# Editing an antibody against a thioredoxin family protein

The surface this antibody covers is made mostly of loops, bordered by short pieces of strand and helix, and it mixes aromatic side chains with charged ones. It belongs to a thioredoxin family protein from Bacillota. All structures and effects described here are computational predictions, not measurements.

The target, possibly one domain of a larger protein: MEELIMNNPISIVYFSGSTCGACDAIKEKILYIIKDYNEIKFLEINAIENKVLASRNDIFSLPILLLFINGKETLRFGRYFDILEFKNSINRYYNLIYK

The starting heavy-chain and light-chain variable domains: VH: EVQLVESGGGLVQPGGSLRLSCAASGFSLRYYDMSWVRQAPGKGLEWVSLIGISGNSIYYADSVKGRFTISRDNSKNTLYLQMNSLRAEDTAVYYCAREFDFLVEIGQGVWGQGTLVTVSS VL: DIQMTQSPSSLSASVGDRVTITCQASQDIDDYLNWYQQKPGKAPKLLIYDASGRLTGVPSRFSGSGSGTDFTFTISSLQPEDIATYYCQQDDIAPLTFGQGTKVEIK

Predicted complex (target, then binder):
Amino acid sequence: MEELIMNNPISIVYFSGSTCGACDAIKEKILYIIKDYNEIKFLEINAIENKVLASRNDIFSLPILLLFINGKETLRFGRYFDILEFKNSINRYYNLIYK
Amino acid sequence: EVQLVESGGGLVQPGGSLRLSCAASGFSLRYYDMSWVRQAPGKGLEWVSLIGISGNSIYYADSVKGRFTISRDNSKNTLYLQMNSLRAEDTAVYYCAREFDFLVEIGQGVWGQGTLVTVSS
Amino acid sequence: DIQMTQSPSSLSASVGDRVTITCQASQDIDDYLNWYQQKPGKAPKLLIYDASGRLTGVPSRFSGSGSGTDFTFTISSLQPEDIATYYCQQDDIAPLTFGQGTKVEIK
Repeated sequence: MEELIMNNPISIVYFSGSTCGACDAIKEKILYIIKDYNEIKFLEINAIENKVLASRNDIFSLPILLLFINGKETLRFGRYFDILEFKNSINRYYNLIYK
Repeated sequence: EVQLVESGGGLVQPGGSLRLSCAASGFSLRYYDMSWVRQAPGKGLEWVSLIGISGNSIYYADSVKGRFTISRDNSKNTLYLQMNSLRAEDTAVYYCAREFDFLVEIGQGVWGQGTLVTVSS
Repeated sequence: DIQMTQSPSSLSASVGDRVTITCQASQDIDDYLNWYQQKPGKAPKLLIYDASGRLTGVPSRFSGSGSGTDFTFTISSLQPEDIATYYCQQDDIAPLTFGQGTKVEIK
């Protein structure tokens, strides 16, 4: 996790769990949205198997998507996140960094 | 200890307004989806509204859209429900509720005790 | 909106009986189904999450099963302290609708 965040200007860390039925569906939506942004790195973490890491990042429910910009958590999205808000945020930060 | 305490209920006339508060202690409410749920006397539970972790994740039941506004103030660790244009059918006990925390596995979830809103002429 | 239909609306059973409550969703909600217990004058209490996940501290006589549209909540051996109203709730898509409730009584 830390190496990904520090080495990439834009990173997405997606916390999921084996008991989370919607986690796969939301992951597919995320991956579909970011497929056109090749500089964005994606990492999925099983929070149930990595509870210390989840706790360190204030992950108390699943799924949680963290957006890191230049090593800093900039946005946090939960189970009921707005797809349009996510798309607009990705487009804005990608253009600011790579355009 | 993890706790939610609702306040601000009372008697109000139809067309009036009330603001409910839900004070959280023992956890930071910014990291959870938060809901309001109501129960009319002798009736079942009705979900009212949710505010998610991200700032634009706000949802309402159709019965309250345009009249009720959910918000939170993370610096005060408090959830709010502004209720305008109140109707007799809004009479209920209003609960605030926090999403289940998988890390602690608390066996009851976190709900407040409820606050009664009575809308009557 | 997703409608949640519980059955039965009330039941009466003896201590030690197996109690079964069903909940049907108007569309596929995968396993995003919760079961709540509410005793008179109290706030609801979550017992089962994700259709079958039992919270820590919830007695093992409580269980849930199902996926898609058809869900079942079971009390394997009814106890006097289980007198309550039980609700299903879907939490797949807002509005996060509840079933109408099932009142469980002894005798």

Numbering runs sequentially along each chain. Each round edits the incumbent, the best design so far, and is judged against it.

## CDR-H3 and the light-chain edge

Round 1 combines heavy-chain D33S, D101Y and L103R. In CDR-H1, D33 grazes target R79 and Y80. In CDR-H3, D101 rests against target F60, and L103 against target K51, S55 and F60. The edits are predicted to weaken binding greatly, and the incumbent stays. The variant cannot be placed reliably on the target. An arginine beside target K51 could be repelled, but no edit can be singled out.

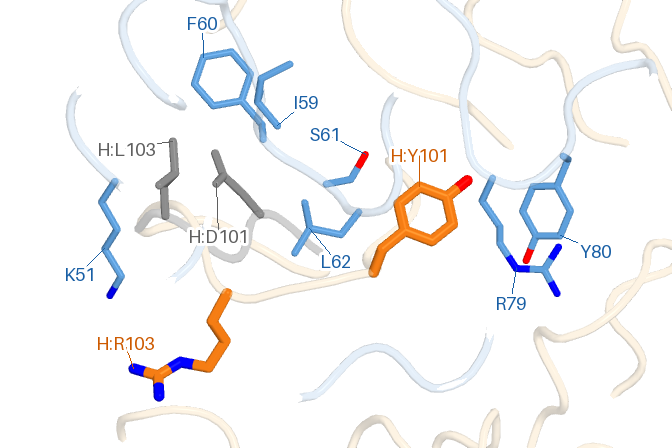
Heavy-chain L103R and D101Y, laid onto the incumbent's pose near target K51 and F60, with old side chains gray, new ones orange and target residues blue. Throughout, dashed lines are the polar contacts of just the one model drawn; the text counts only contacts that most of the models share.

Round 2 tries heavy-chain E105V, removing a CDR-H3 glutamate that forms a salt bridge with target K51. The variant is predicted to perform on par with the incumbent and is not kept. The valine finds no lasting contact, while heavy-chain D33 settles against target Y80. The salt bridge may be worth little, as is common for ion pairs exposed to water.

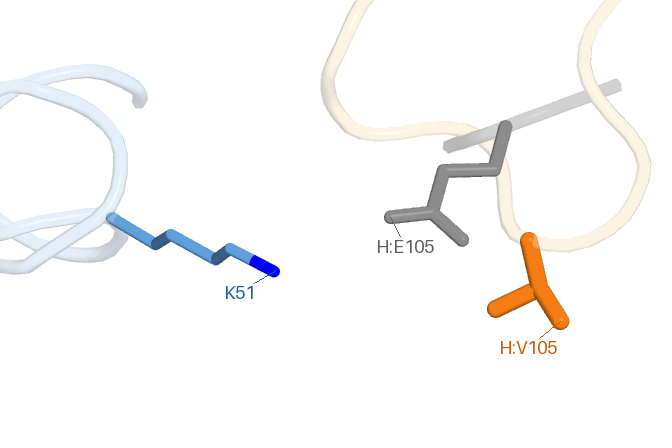
Heavy-chain E105V beside target K51.

Round 3 makes light-chain D31T in CDR-L1, where the aspartate only brushes target G21. The modelled interaction is neither stronger nor weaker, so the incumbent stands. Threonine brushes the same glycine, suggesting that this position is too peripheral for the swap to matter.

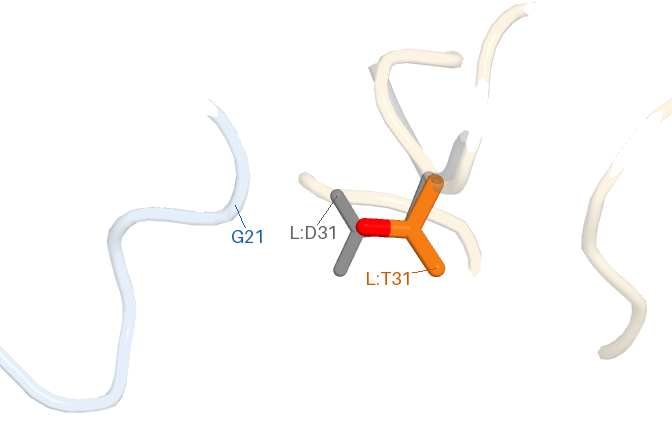
Light-chain D31T beside target G21.

Round 4 joins heavy-chain D33S and S57Q with light-chain Y32R and L96R. Heavy-chain D33 skims target R79 and Y80, and heavy-chain S57 hydrogen-bonds to the Y80 backbone. Light-chain Y32 touches target A22 and bonds to its backbone, while light-chain L96 lies against target Y80. The set sharply weakens predicted binding and is dropped. No dependable binding arrangement emerges. Adding arginines and removing an acid near target R79 plausibly creates repulsion, though the edits are not separated.

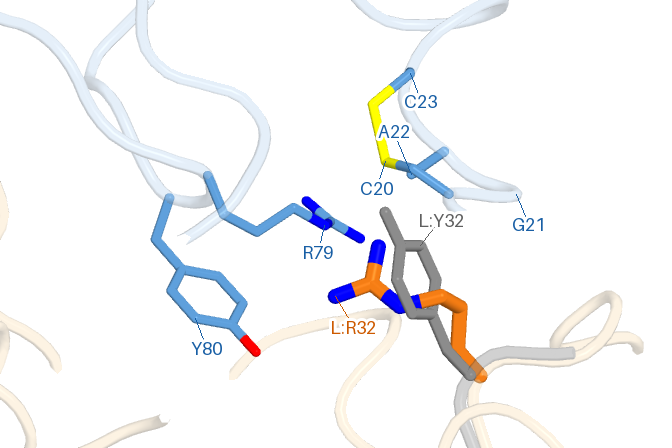
Light-chain Y32R, laid onto the incumbent's pose near target G21, A22 and R79.

## Around target F77 and Y80

Round 5 tests heavy-chain S54Y in CDR-H2, where the serine sits against target F77. The variant is predicted to perform worse than the incumbent and is set aside. The tyrosine spreads across target L75, R76 and F77, but heavy-chain Y31 and I53 both lose touch with R76. The large ring seems to gain its contacts at its neighbours' expense.

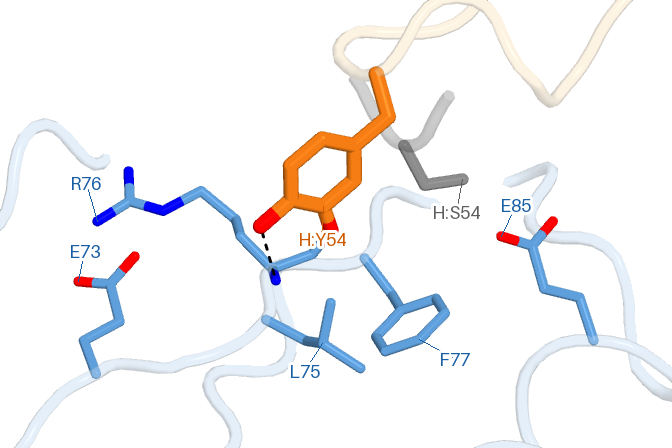
Heavy-chain S54Y beside target L75, R76 and F77.

Round 6 makes light-chain D92E, lengthening a CDR-L3 acid at the fringe of target R79 and Y80. The computed interaction is about as strong as the incumbent's, and the edit is not adopted. The glutamate stays at the fringe. Light-chain D91 gains a salt bridge with target R79 while heavy-chain S57 loses its bond to the target Y80 backbone, changes that may offset each other.

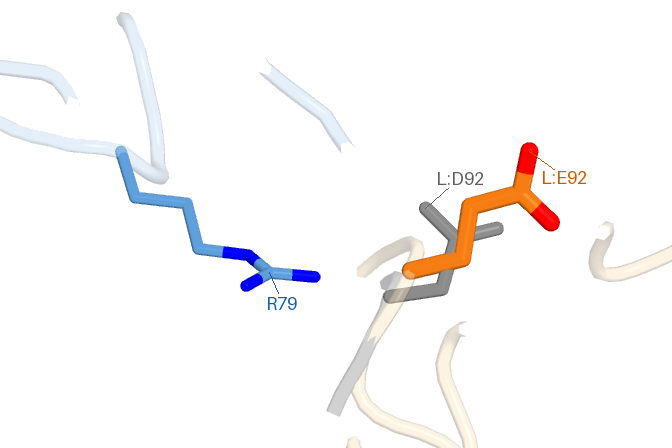
Light-chain D92E beside target R79.

Round 7 introduces heavy-chain G55P, replacing a CDR-H2 glycine in marginal contact with target E85. The edit strengthens predicted binding, and the variant becomes the incumbent. Proline rests on target F77. Heavy-chain S54 now reaches target F81 and hydrogen-bonds to the target G78 backbone, and heavy-chain D33 meets target Y80. Glycine is flexible and proline constrained, so the edit probably holds the loop in a shape that suits this surface.

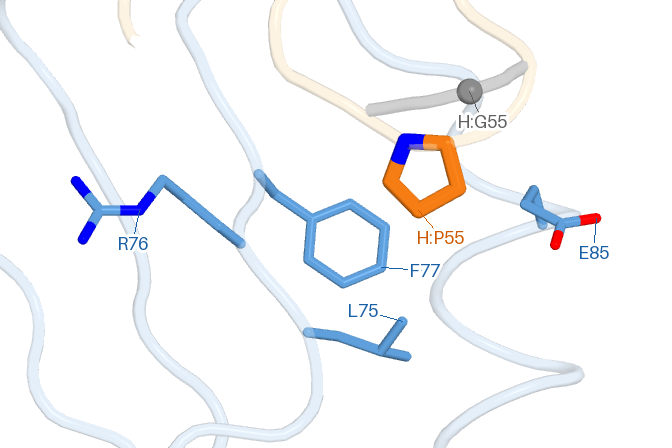
Heavy-chain G55P beside target F77 and E85.

Round 8 combines heavy-chain Y31K, I53Q and N56V. Y31 hydrogen-bonds to target D58 and lies against D58, F60 and R76. I53 also contacts target R76, while N56 just reaches target E85. The variant is predicted to perform far worse than the incumbent and is discarded. Its position on the target is uncertain. Losing both a ring and a branched hydrophobic side chain around target R76 may remove too much support.

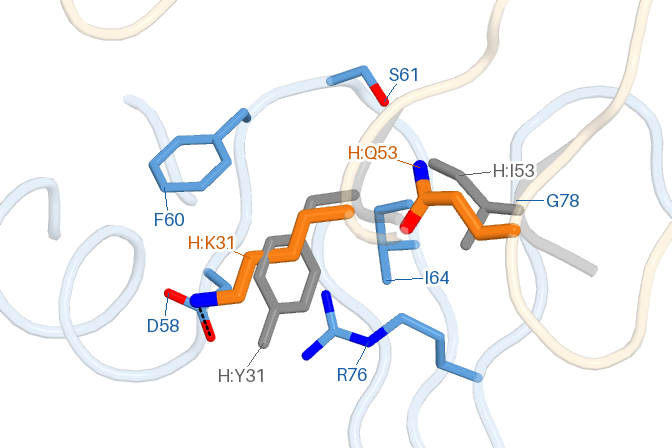
Heavy-chain Y31K and I53Q near target D58, F60 and R76.

## The aromatic patches at target F60 and Y80

Round 9 tries heavy-chain L103F. In this incumbent, the leucine lightly touches target A54, I59 and F60. The edit makes the modelled interaction weaker, so leucine stays. Phenylalanine contacts target A47, I48, I59, F60 and L62, but CDR-H2 loses its new contacts with target F77, G78 and F81. Extra bulk in one loop may shift the antibody enough to loosen another.

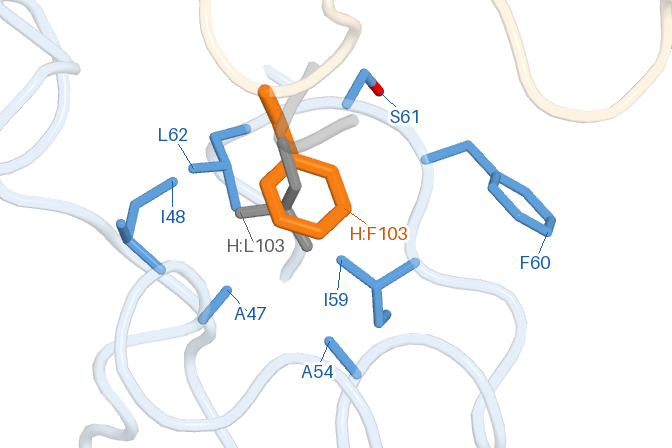
Heavy-chain L103F among target A47, I48, I59, F60 and L62.

Round 10 makes heavy-chain Y59K, replacing a CDR-H2 ring that leans on target Y80. The edit weakens predicted binding and is not kept. Lysine makes no consistent contact, and heavy-chain P55 leaves target F77. A flexible, charged chain is probably a poor substitute for a broad ring against the target's tyrosine.

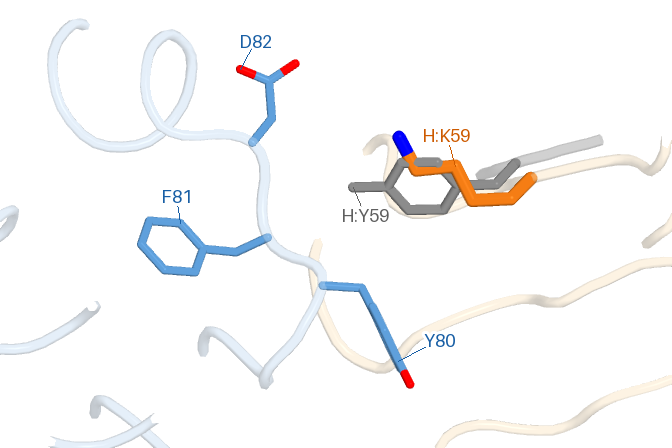
Heavy-chain Y59K beside target Y80, F81 and D82.

Round 11 joins heavy-chain Y31K and P55F with light-chain Y32L and L96V. The old residues touch, in order, the target's D58/F60/R76 patch, F77, A22 and Y80. The variant is predicted to perform worse than the incumbent and is dropped. The lysine forms a salt bridge with target D58, the phenylalanine spans target L75, F77 and E85, and the light-chain replacements keep contact with target A22 and Y80. However, heavy-chain I53, S57 and F102 lose contacts with target R76, Y80 and F60, respectively. The new interactions apparently do not repay the rearrangement.

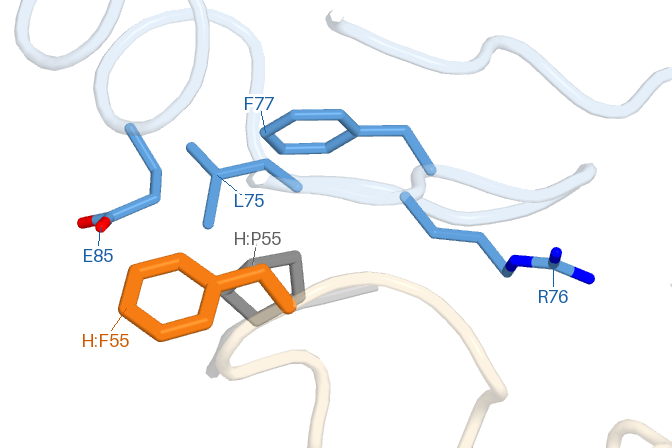
Heavy-chain P55F beside target L75, R76, F77 and E85.

Round 12 combines heavy-chain Y32N, D33N and S57L. Y32 sits against target F60, D33 against target Y80, and S57 bonds to the Y80 backbone. Together the edits make the predicted interaction much weaker, and the incumbent remains. The variant has no well-defined placement. It gives up a ring, a negative charge and a small hydrogen-bonding side chain at once, and any of these could matter.

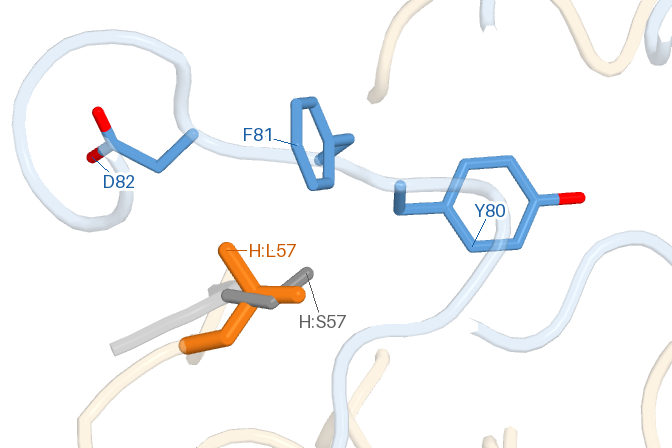
Heavy-chain S57L near target Y80, F81 and D82.

Round 13 makes heavy-chain Y32F, V104E and I106R. Y32 contacts target F60, whereas V104 and I106 in CDR-H3 have no regular target partner. The edits strengthen predicted binding, and all three pass into the new incumbent. Phenylalanine keeps the F60 contact, suggesting that the hydroxyl is dispensable, and neither new charged residue engages the target. The contacts do not explain the gain.

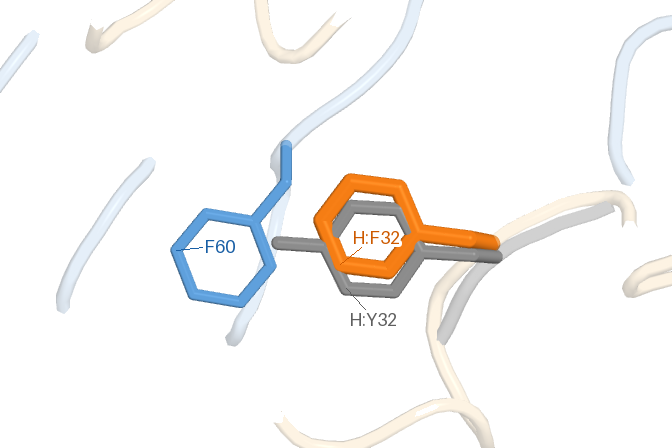
Heavy-chain Y32F beside target F60.

## The heavy-chain loops and their light-chain neighbours

Round 14 combines heavy-chain Y31Q and F102E with light-chain L96V. Y31 covers target D58, F60 and R76, and L96 touches target Y80. F102, in CDR-H3, nestles among target A47, I48 and I59 through L62, with a backbone-to-backbone hydrogen bond to F60. The variant is predicted to perform worse than the incumbent and is set aside. Glutamine keeps the bond to target D58 but misses R76, while glutamate and valine make only glancing contacts. Putting a charge into a largely hydrophobic pocket is a likely cost, though it is not tested alone.

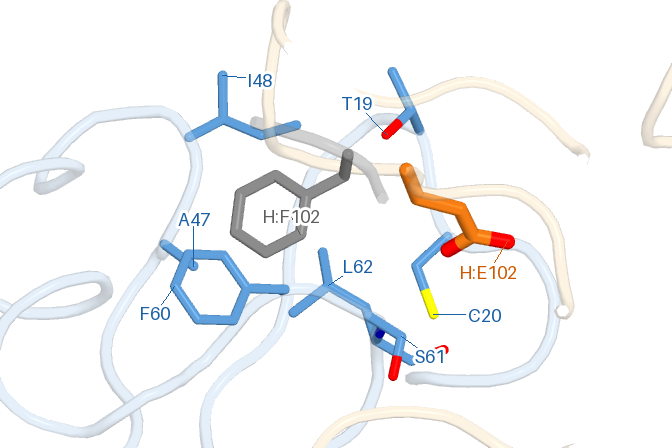
Heavy-chain F102E near target I48, F60, S61 and L62.

Round 15 makes heavy-chain P55G, restoring glycine where proline rests on target F77. The edit makes the computed interaction weaker, so proline stays. Glycine only skims target E85. Heavy-chain I53 loses target I64, and heavy-chain S54 loses hydrogen bonds to the backbone of target G78 and Y80. This mirrors round 7 in a different background and supports the idea that proline organizes the loop.

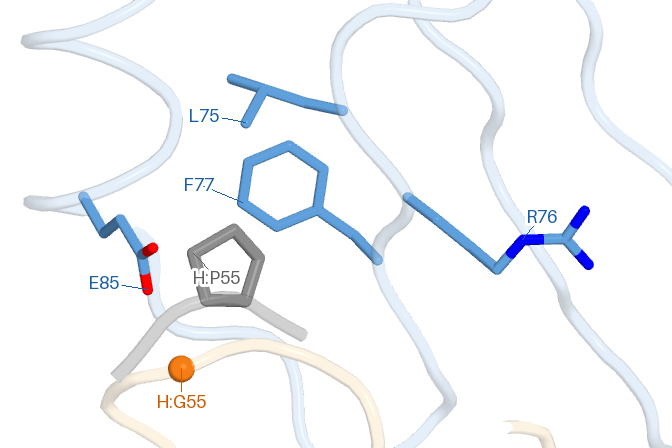
Heavy-chain P55G beside target F77 and E85.

Round 16 tries heavy-chain F32L, N56S and F102W. F32 touches target F60, N56 grazes target E85, and F102 fills the pocket beside target I48 and L62. The set weakens predicted binding and is not kept. Leucine retains the F60 contact and serine hydrogen-bonds to E85. Tryptophan, however, extends toward target T19 and C20 and lacks the backbone bond to F60, while heavy-chain Y31 loses its bond to target D58. The larger ring may not seat as phenylalanine does, although the other edits could contribute.

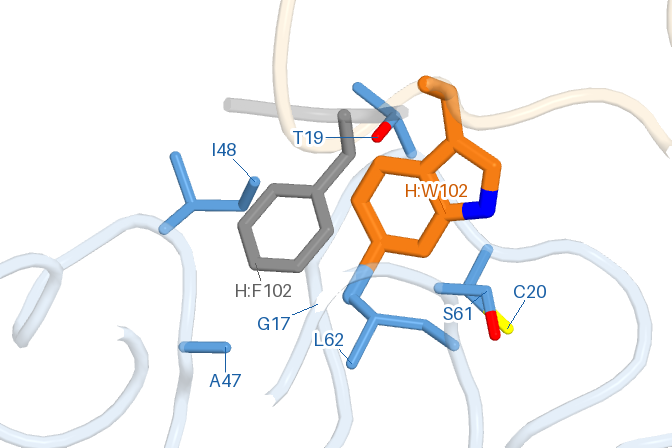
Heavy-chain F102W among target T19, C20, I48 and L62.

Round 17 makes heavy-chain L103S, where leucine now lies against target K51, S55 and F60. The variant is predicted to perform worse than the incumbent, which stays. Serine hardly reaches K51, and CDR-H2 loses contacts with target I64, G78 and Y80. Taken with round 9, this suggests a position suited to a medium-sized hydrophobic side chain.

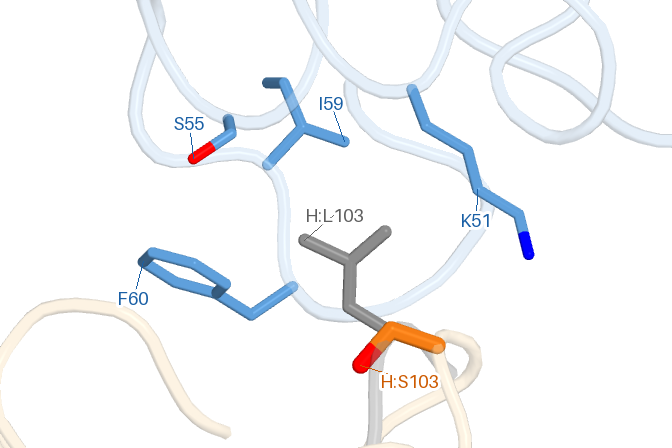
Heavy-chain L103S near target K51, S55 and F60.

Round 18 joins heavy-chain D33E and F100T with light-chain Y32D and A94P. Heavy-chain D33 touches target Y80, and heavy-chain F100 brushes target F60 and S61. Light-chain Y32 contacts target G21 and A22 and bonds to their backbone, while light-chain A94 has no stable partner. The edits make the predicted interaction stronger, and all four enter the incumbent.

The glutamate keeps the Y80 contact and hydrogen-bonds to the target R79 backbone. The aspartate forms a salt bridge with R79, the proline meets Y80, and the threonine remains peripheral. Heavy-chain N56 gains target D82 and E85, while heavy-chain S54 gives up its bonds to the target backbone. A closer fit around target R79 and Y80 plausibly outweighs that loss, but the credit belongs to the set.

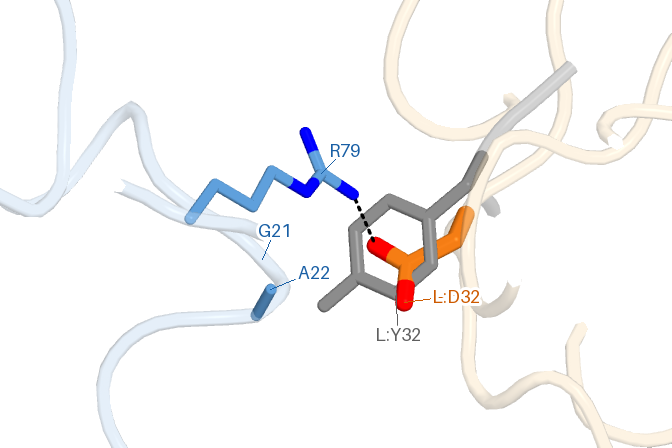
Light-chain Y32D near target G21, A22 and R79.

## What this target wants from a binder

The round 18 design is the best overall. It is predicted to bind far better than the start, with a confidently modelled interface. It carries heavy-chain Y32F, D33E, G55P, F100T, V104E and I106R, plus light-chain Y32D and A94P.

Its sequences: VH: EVQLVESGGGLVQPGGSLRLSCAASGFSLRYFEMSWVRQAPGKGLEWVSLIGISPNSIYYADSVKGRFTISRDNSKNTLYLQMNSLRAEDTAVYYCARETDFLEERGQGVWGQGTLVTVSS VL: DIQMTQSPSSLSASVGDRVTITCQASQDIDDDLNWYQQKPGKAPKLLIYDASGRLTGVPSRFSGSGSGTDFTFTISSLQPEDIATYYCQQDDIPPLTFGQGTKVEIK

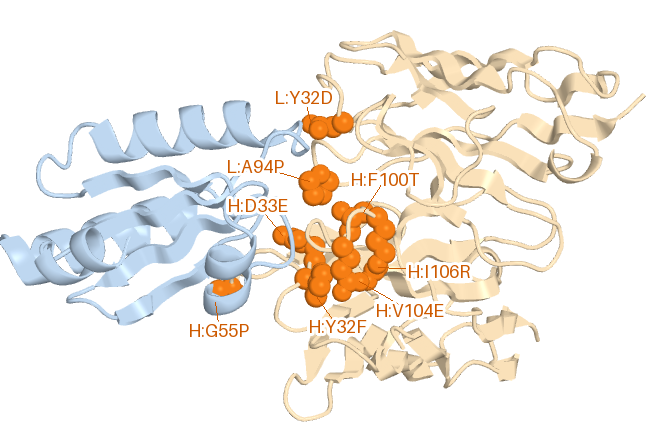
The whole final complex, with the target pale blue, the binder pale orange and side chains that differ from the start as orange spheres.

Around target F60, the predictions favor rings at heavy-chain 31 and 32, phenylalanine at heavy-chain 102 beside target I48 and L62, and leucine at heavy-chain 103. The case for leucine rests on single edits, while that for the rings comes from combinations.

Around target R79 and Y80, they favor acids at heavy-chain 33 and light-chain 32 and 91. The Y80 ring is surrounded by heavy-chain L50 and Y59 and light-chain P94 and L96, and heavy-chain S57 bonds to its backbone. Among these, only heavy-chain Y59 is tested alone. Along target R76 and F77, the predictions favor a compact CDR-H2 with serine at heavy-chain 54 and proline at 55, the clearest single gain.

They disfavor extra bulk at heavy-chain 54 or 103, serine at 103, lysine at 59 and, less certainly, a charge or larger ring at 102 and added positive charge near target R79. The edits at heavy-chain 105 and light-chain 31 and 92 make little predicted difference. Throughout, a side chain that touches more of the target can still lower predicted affinity, apparently when it disturbs the fit of the other loops.